Student: The target is a Lactobacillus protein with a MerR-type helix-turn-helix domain. Its sequence, possibly just one domain, is: MSKIDRFEVADRLGVTTRTLRRWNNQGRLVPFRDATNHPYYTTDQIENFLMKGHKIKHRIIWTSKHLNKTKLVTLLSKYSKEYLVLQSSNISLGEDIQLSRIITYALNYQLGELIICKDQLINQQAFEVLRTFLRRFNVKVTSID

The starting binder is an antibody Fv: VH: EVKLVESEGGLVQPGSSMKFSCTASGFKFRVYGMAWVRQVPGKGLEWVANIYLLDDKTDYLDSLKSRFIISRDNAKNILYLQMSSLKSEDTATYYCARTTYRKGMDYWGQGTTLTVSS VL: DIVMTQSQKFMSTSVGDRVSVTCKASQNVGDRLAWYQQKPGQSPKALIYSASNRASGVPDRFTGSGSGTDFTLTINNVQSEDLAYFCQQYNSKPYTFGGGTKLEIK

Modelled complex:
Amino acid sequence: MSKIDRFEVADRLGVTTRTLRRWNNQGRLVPFRDATNHPYYTTDQIENFLMKGHKIKHRIIWTSKHLNKTKLVTLLSKYSKEYLVLQSSNISLGEDIQLSRIITYALNYQLGELIICKDQLINQQAFEVLRTFLRRFNVKVTSID
Amino acid sequence: EVKLVESEGGLVQPGSSMKFSCTASGFKFRVYGMAWVRQVPGKGLEWVANIYLLDDKTDYLDSLKSRFIISRDNAKNILYLQMSSLKSEDTATYYCARTTYRKGMDYWGQGTTLTVSS
Amino acid sequence: DIVMTQSQKFMSTSVGDRVSVTCKASQNVGDRLAWYQQKPGQSPKALIYSASNRASGVPDRFTGSGSGTDFTLTINNVQSEDLAYFCQQYNSKPYTFGGGTKLEIK
Repeated sequence: MSKIDRFEVADRLGVTTRTLRRWNNQGRLVPFRDATNHPYYTTDQIENFLMKGHKIKHRIIWTSKHLNKTKLVTLLSKYSKEYLVLQSSNISLGEDIQLSRIITYALNYQLGELIICKDQLINQQAFEVLRTFLRRFNVKVTSID
Repeated sequence: EVKLVESEGGLVQPGSSMKFSCTASGFKFRVYGMAWVRQVPGKGLEWVANIYLLDDKTDYLDSLKSRFIISRDNAKNILYLQMSSLKSEDTATYYCARTTYRKGMDYWGQGTTLTVSS
Repeated sequence: DIVMTQSQKFMSTSVGDRVSVTCKASQNVGDRLAWYQQKPGQSPKALIYSASNRASGVPDRFTGSGSGTDFTLTINNVQSEDLAYFCQQYNSKPYTFGGGTKLEIK
């Protein structure tokens, strides 16, 4: 994977670095940072962005329906109303309709961010597998527990 | 090895149309901008057009904008130049080139000659 | 439009010589200047980018210098295949080329 600075990316895409900064703030195209805190992009990242388009991407909060209500209120107070809240009632991940929706958004390149509270939802090993999958689709994944 | 190969040139009459293609190999075509440059006998090198990655955004030399269309097929790794209403001053060798922000036009094709003569 | 001027169209030289090819921009182009070499019957090949950086595979006998409006390509140990050199600015569209400098060997 070659590292590409923001000026090269802007030039190749035919946009300005201000547009790249706006897309970073929106979660549409988020650069990595090197050890000296300088932003860079990867060739795969740019290719995925171009193939999937710069569509409006959903931001999702995914929790168990059984999550403690105090925790849920606290979680929702930290995030804007633009987040789609999905609550799962099934223990079986293979049959979970909300997980199926999350995967479908990711496969359609319409998922930008997933905030997850794992408690009563998903074990750590299954979470790590899911996170690895979602990173291939340029999804920002944040676990609050 | 980066390789750019233009289609065969030709002799056409004024007012005609012509389309050149440039087949790219040896690099990820879809993640690079591309350009056409022409070399006019006695006048030298002249930038014709750039094409960028997002929504096939383009830039043209203003005098050619109404007659020339740059396009690309990322599935086939082919760059195109469609030329219409050709004039004798369009007689040139046409080169495709890969563009970069830092290195300019770092790789060029072998060139293909268009002759516009009555 | 930024006019790129190579004041010497022809330069007489001999194999082994040191030659300086100049290029002047009508407006400040910073360091966004490239040099290309063209041999007879061949396409241009990149030599220098960003005014002073050698392209991949270019021998160190080629050196670029300058910024802003005044640029120089220095060629040490001129060889028989060294023929024509063009400067190009890529700071502002339309991108523009110098008229070229042809070395006449011997």

Where is the site?

Tutor: It is a mostly helical patch spanning target D5 to V15, W23, and T43 to M51. Binder residues carry HC or LC for heavy or light chain, and unprefixed residues are the target's. Numbering runs sequentially along each chain. Every structure and outcome here comes from computation, with nothing measured.

Student: HC K28 forms salt bridges with D44 and E47, HC Y32 rests on R12, and HC L54 contacts L13, W23 and H54. What would you expect from HC K28R + Y32I + L54S?

Tutor: Probably much weaker binding, so the start remains the working design. No reliable pose emerges. Serine may leave a hydrophobic patch uncovered, but any of the mutations could be responsible.

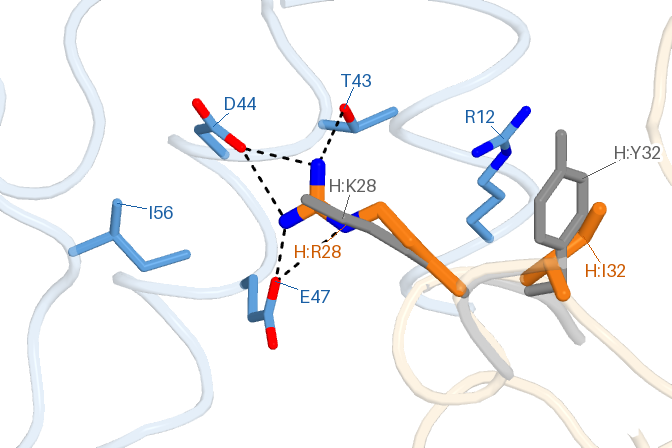
HC K28R and Y32I near target R12, D44 and E47, with old side chains gray, new ones orange and target residues blue. Each close-up shows one of several predicted models, with close polar atoms joined by dashes; the text follows the consensus of the predictions, so the two can differ.

Student: HC L53 lies against R12, L13 and L50, with a backbone-to-backbone hydrogen bond to R12. Is binding preserved in HC L53F?

Tutor: No, predicted binding falls sharply, and the antibody has no dependable placement. This lone mutation keeps the position hydrophobic, so the ring is probably too bulky or the wrong shape.

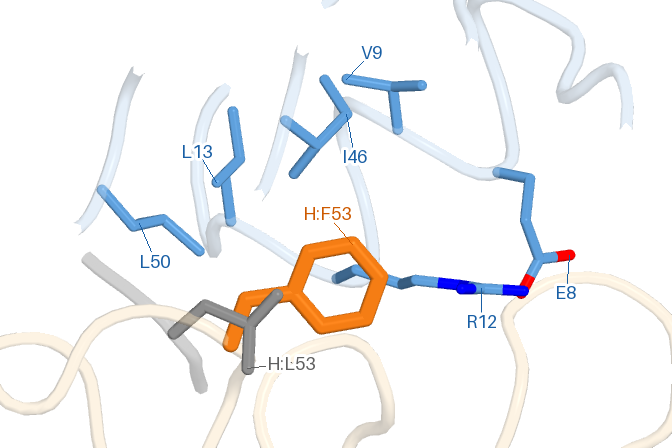
HC L53F laid onto the earlier design's pose, near target R12, L13 and L50.

Student: HC R30 grazes E47 and L50, HC L54 covers L13, W23 and H54, and HC D55 brushes H54. Does HC R30M + L54A + D55G make a stronger partner?

Tutor: No, a weaker one is predicted. Methionine settles against E47, L50 and M51, and HC Y52 gains D11, but glycine has no lasting contact. Alanine only skims L50 and loses leucine's packing and backbone bond to L13, which may outweigh the gains.

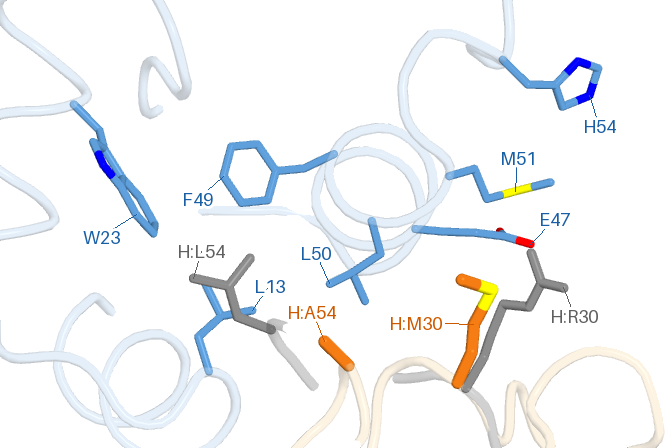
HC L54A and R30M with target L13, W23, E47 and L50.

Student: HC V31 sits against T43 and E47 and hydrogen-bonds to R12 through its backbone, while HC Y32 leans on R12. What does HC V31L + Y32F do?

Tutor: It strengthens predicted binding and becomes the working design. Both positions keep their partners, and HC K28 loses its bridge to D44, so the contacts don't explain the gain. A snugger nonpolar fit is possible, but neither mutation can be credited alone.

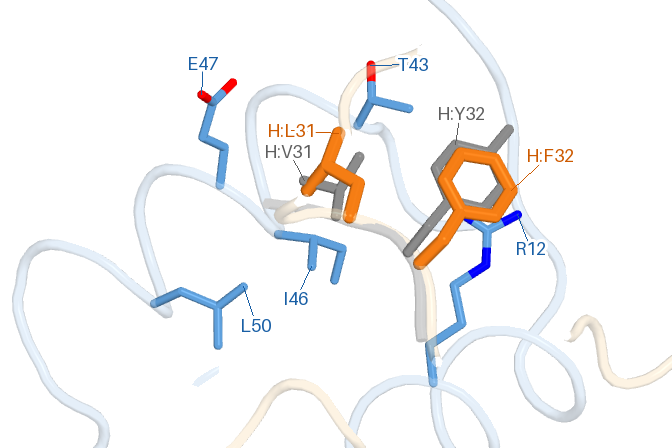
HC V31L and Y32F beside target R12, T43 and E47.

Student: HC G33 has no regular contact with the target. Would HC G33A disrupt binding?

Tutor: No, modelled binding improves, and the alanine is carried forward. It just reaches R12. Its methyl may fill a small gap, or replacing flexible glycine may steady the loop.

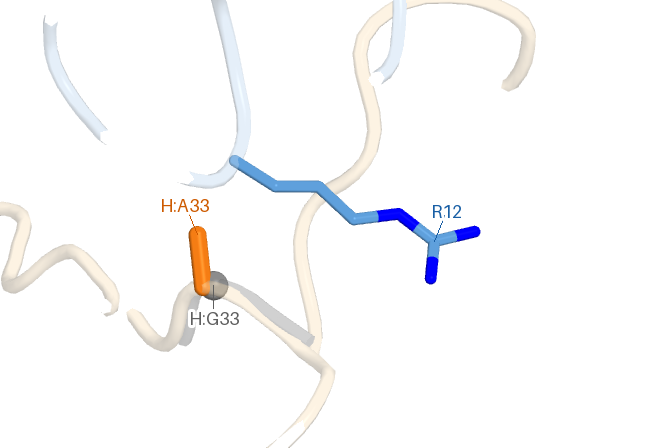
HC G33A next to target R12.

Student: HC L31 now contacts E47 and keeps its backbone bond to R12, and LC Y95 grazes D11. What would you expect from HC L31Y + LC Y95V?

Tutor: Probably weaker binding, so neither is kept. The new tyrosine retains those contacts and adds L50, while valine loses touch with D11. The ring may crowd the site, or the LC tyrosine may support neighbouring loops.

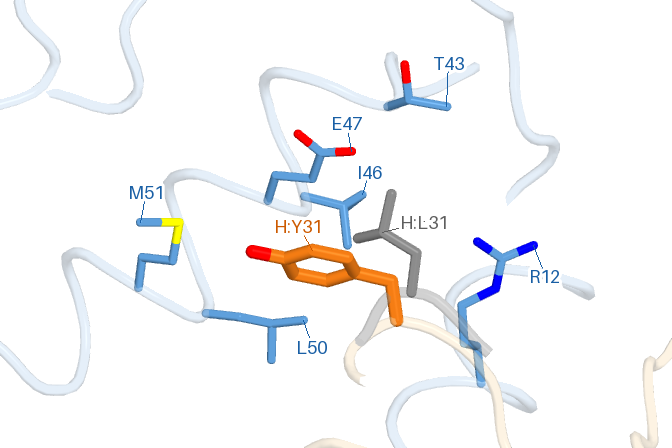
HC L31Y among target R12, E47 and L50.

Student: HC F32 rests on R12, and HC D55 now hydrogen-bonds to H54. Is binding preserved in HC F32Y + D55L?

Tutor: Yes, predicted binding is essentially preserved, and the working design stands. Tyrosine still lies on R12, while leucine makes no stable contact. Unless the effects cancel, the hydroxyl and the bond to H54 both matter little.

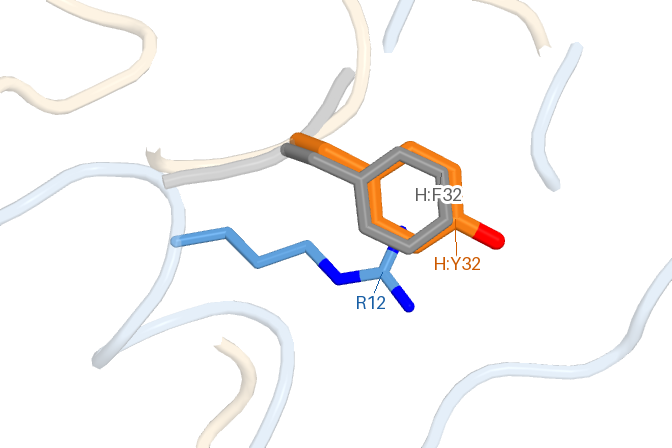
HC F32Y against target R12.

Student: HC F32 packs against R12, HC A33 just reaches it, and LC N91 has no consistent target contact. Does HC F32Y + A33N + LC N91L make a stronger partner?

Tutor: No, a far weaker one is predicted. Asparagine hydrogen-bonds to D11, including its backbone, and presses on R12. But tyrosine now only skims R12, HC Y52 loses L13, and the LC leucine stays off the target. Since HC F32Y appears tolerated in the previous design, suspicion falls on crowding by asparagine or an indirect LC effect. New hydrogen bonds need not mean a better fit.

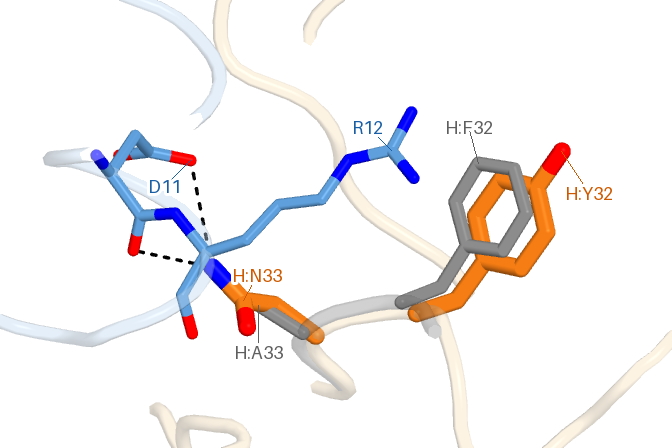
HC A33N and F32Y with target D11 and R12.

Student: HC L31 meets E47 and R12, and HC Y52 spreads over R12, L13 and G14. What does HC L31I + Y52A do?

Tutor: It weakens predicted binding and is set aside. Isoleucine keeps leucine's contacts and adds T43, and HC K28 regains D44. Alanine merely brushes D11 through G14, and HC Y101 loses its backbone bond to D11. Removing the broad ring is the likelier cause.

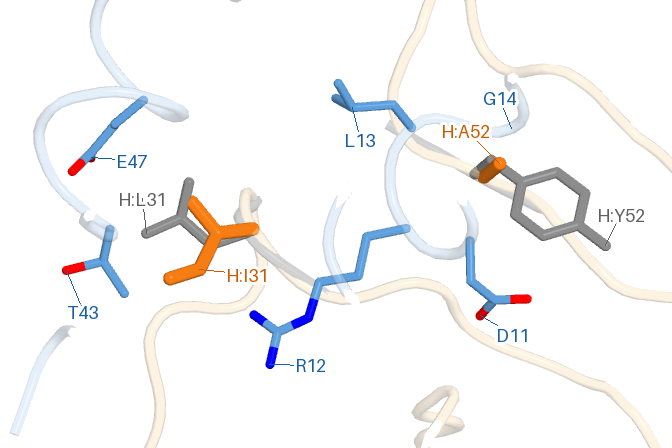
HC L31I and Y52A near target R12, L13, G14 and E47, with the old binder laid onto the new pose.

Student: HC R30 rests on L50, HC D55 bonds to H54, and HC T100 lightly touches E8 and D11. Would HC R30K + D55E + T100I disrupt binding?

Tutor: Yes, modelled binding drops, so the working design stays. Lysine forms a salt bridge with E47, but glutamate and isoleucine make no lasting contacts. HC F32 loses R12, and HC Y101 loses its backbone bonds to E8 and D11. Perhaps isoleucine, a greasy group near two acids, displaces the loop.

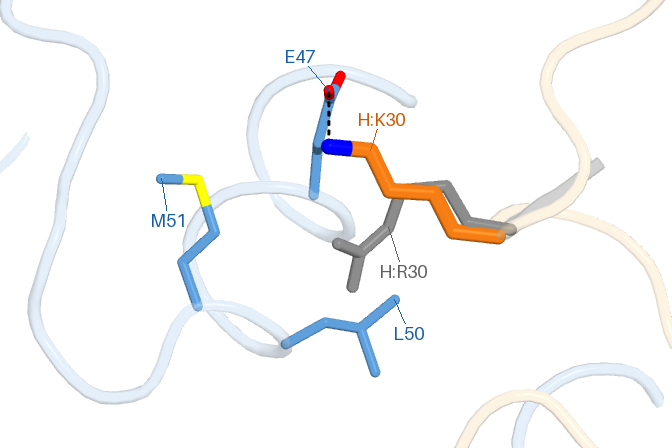
HC R30K near target E47, L50 and M51.

Student: HC D55 bonds to H54, HC D56 has no steady contact, and HC R102 makes a backbone hydrogen bond to E8. What would you expect from HC D55E + D56G + R102Y?

Tutor: Probably stronger binding, and all three enter the working design. Tyrosine keeps the backbone bond, packs against D5 and E8, and hydrogen-bonds to D5. Glutamate and glycine stay clear of the target. A ring offering both surface and a hydroxyl plausibly suits this acidic edge, though the other mutations may help indirectly.

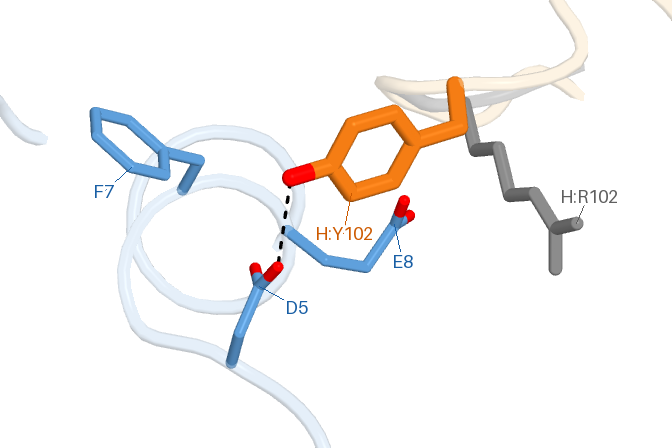
HC R102Y beside target D5, F7 and E8.

Student: HC F32 still lies on R12. Is binding preserved in HC F32I?

Tutor: Yes, predicted binding holds about level, and phenylalanine stays. Isoleucine only grazes R12, so a ring seems optional here. That hints that the first design suffers from HC K28R or L54S, although its background differs.

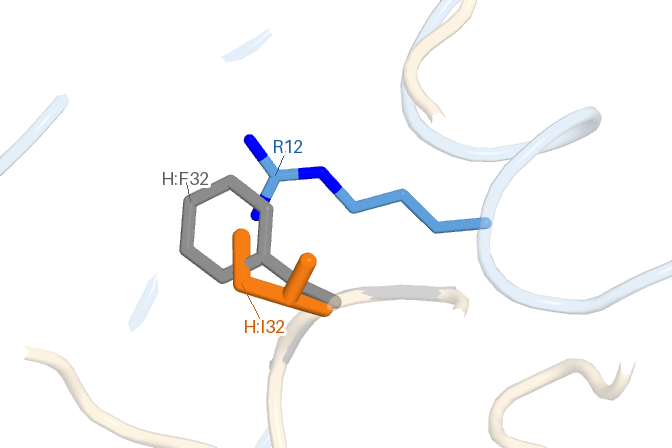
HC F32I next to target R12.

Student: HC L31 contacts T43, E47 and R12, HC L53 sits among R12, L13 and L50, and HC L54 rests on L13. Does HC L31H + L53F + L54M make a stronger partner?

Tutor: No, a far weaker one is predicted, with no trustworthy pose, and none is kept. HC L53F has the same effect alone, so it may be enough, leaving histidine and methionine hard to judge.

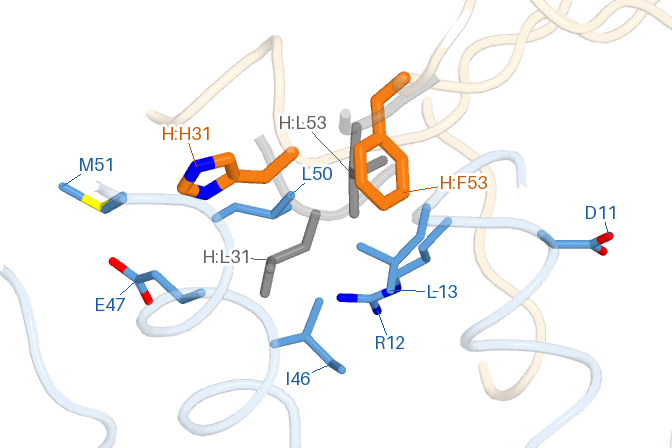
HC L31H and L53F near target R12, L13, E47 and L50.

Student: HC L54 touches L13, and HC Y101 lies across F7, E8 and D11, with backbone bonds to both acids. What does HC L54I + Y101V do?

Tutor: It weakens predicted binding, leaving the working design unchanged. The pose shifts: isoleucine reaches L13, W23 and I56, HC R30 gains L50, and HC T100 gains E8 and R12. But valine retains only packing with D11, and HC Y102 loses D5 and its backbone bond to E8. The missing ring probably helps anchor that loop.

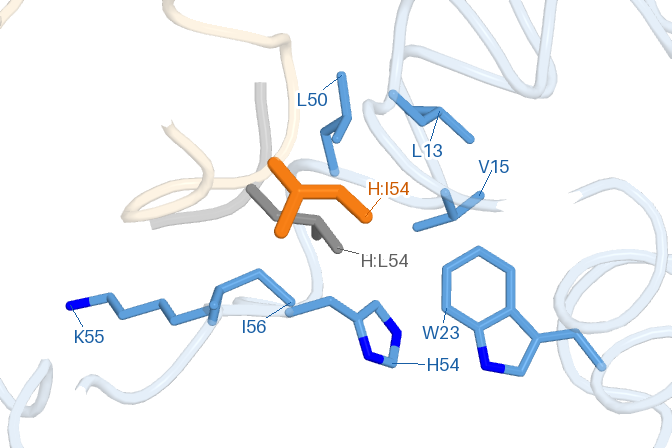
HC L54I near target L13, W23 and I56, with the old binder laid onto the new pose.

Student: Which design is best overall?

Tutor: The one carrying HC V31L + Y32F + G33A + D55E + D56G + R102Y. It has a confidently modelled interface and is predicted to bind far better than the start. Its sequence is: VH: EVKLVESEGGLVQPGSSMKFSCTASGFKFRLFAMAWVRQVPGKGLEWVANIYLLEGKTDYLDSLKSRFIISRDNAKNILYLQMSSLKSEDTATYYCARTTYYKGMDYWGQGTTLTVSS VL: DIVMTQSQKFMSTSVGDRVSVTCKASQNVGDRLAWYQQKPGQSPKALIYSASNRASGVPDRFTGSGSGTDFTLTINNVQSEDLAYFCQQYNSKPYTFGGGTKLEIK

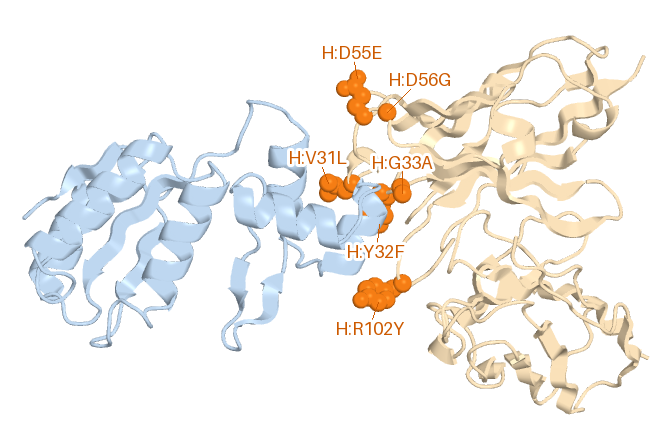
The whole final complex, with the target pale blue, the binder pale orange and side chains that differ from the start as orange spheres.

Student: What does this target want from a binder?

Tutor: The predictions favor close packing around R12 and L13, with backbone hydrogen bonds to R12 from HC L31 and L53. They favor leucine at HC 53, alanine over glycine at HC 33, and a ring or isoleucine at HC 32. Less certainly, since these positions only change alongside others, they favor leucines at HC 31 and 54, tyrosine at HC 52, and tyrosines at HC 101 and 102 along D5, F7, E8 and D11. HC K28 and R30 supply positive charge beside E47, while the bond from HC 55 to H54 looks dispensable.

The clearest thing to avoid is phenylalanine at HC 53. The predictions also lean against shrinking HC 52, 54 or 101, putting rings at HC 31, and gaining polar contacts at the expense of the surrounding fit.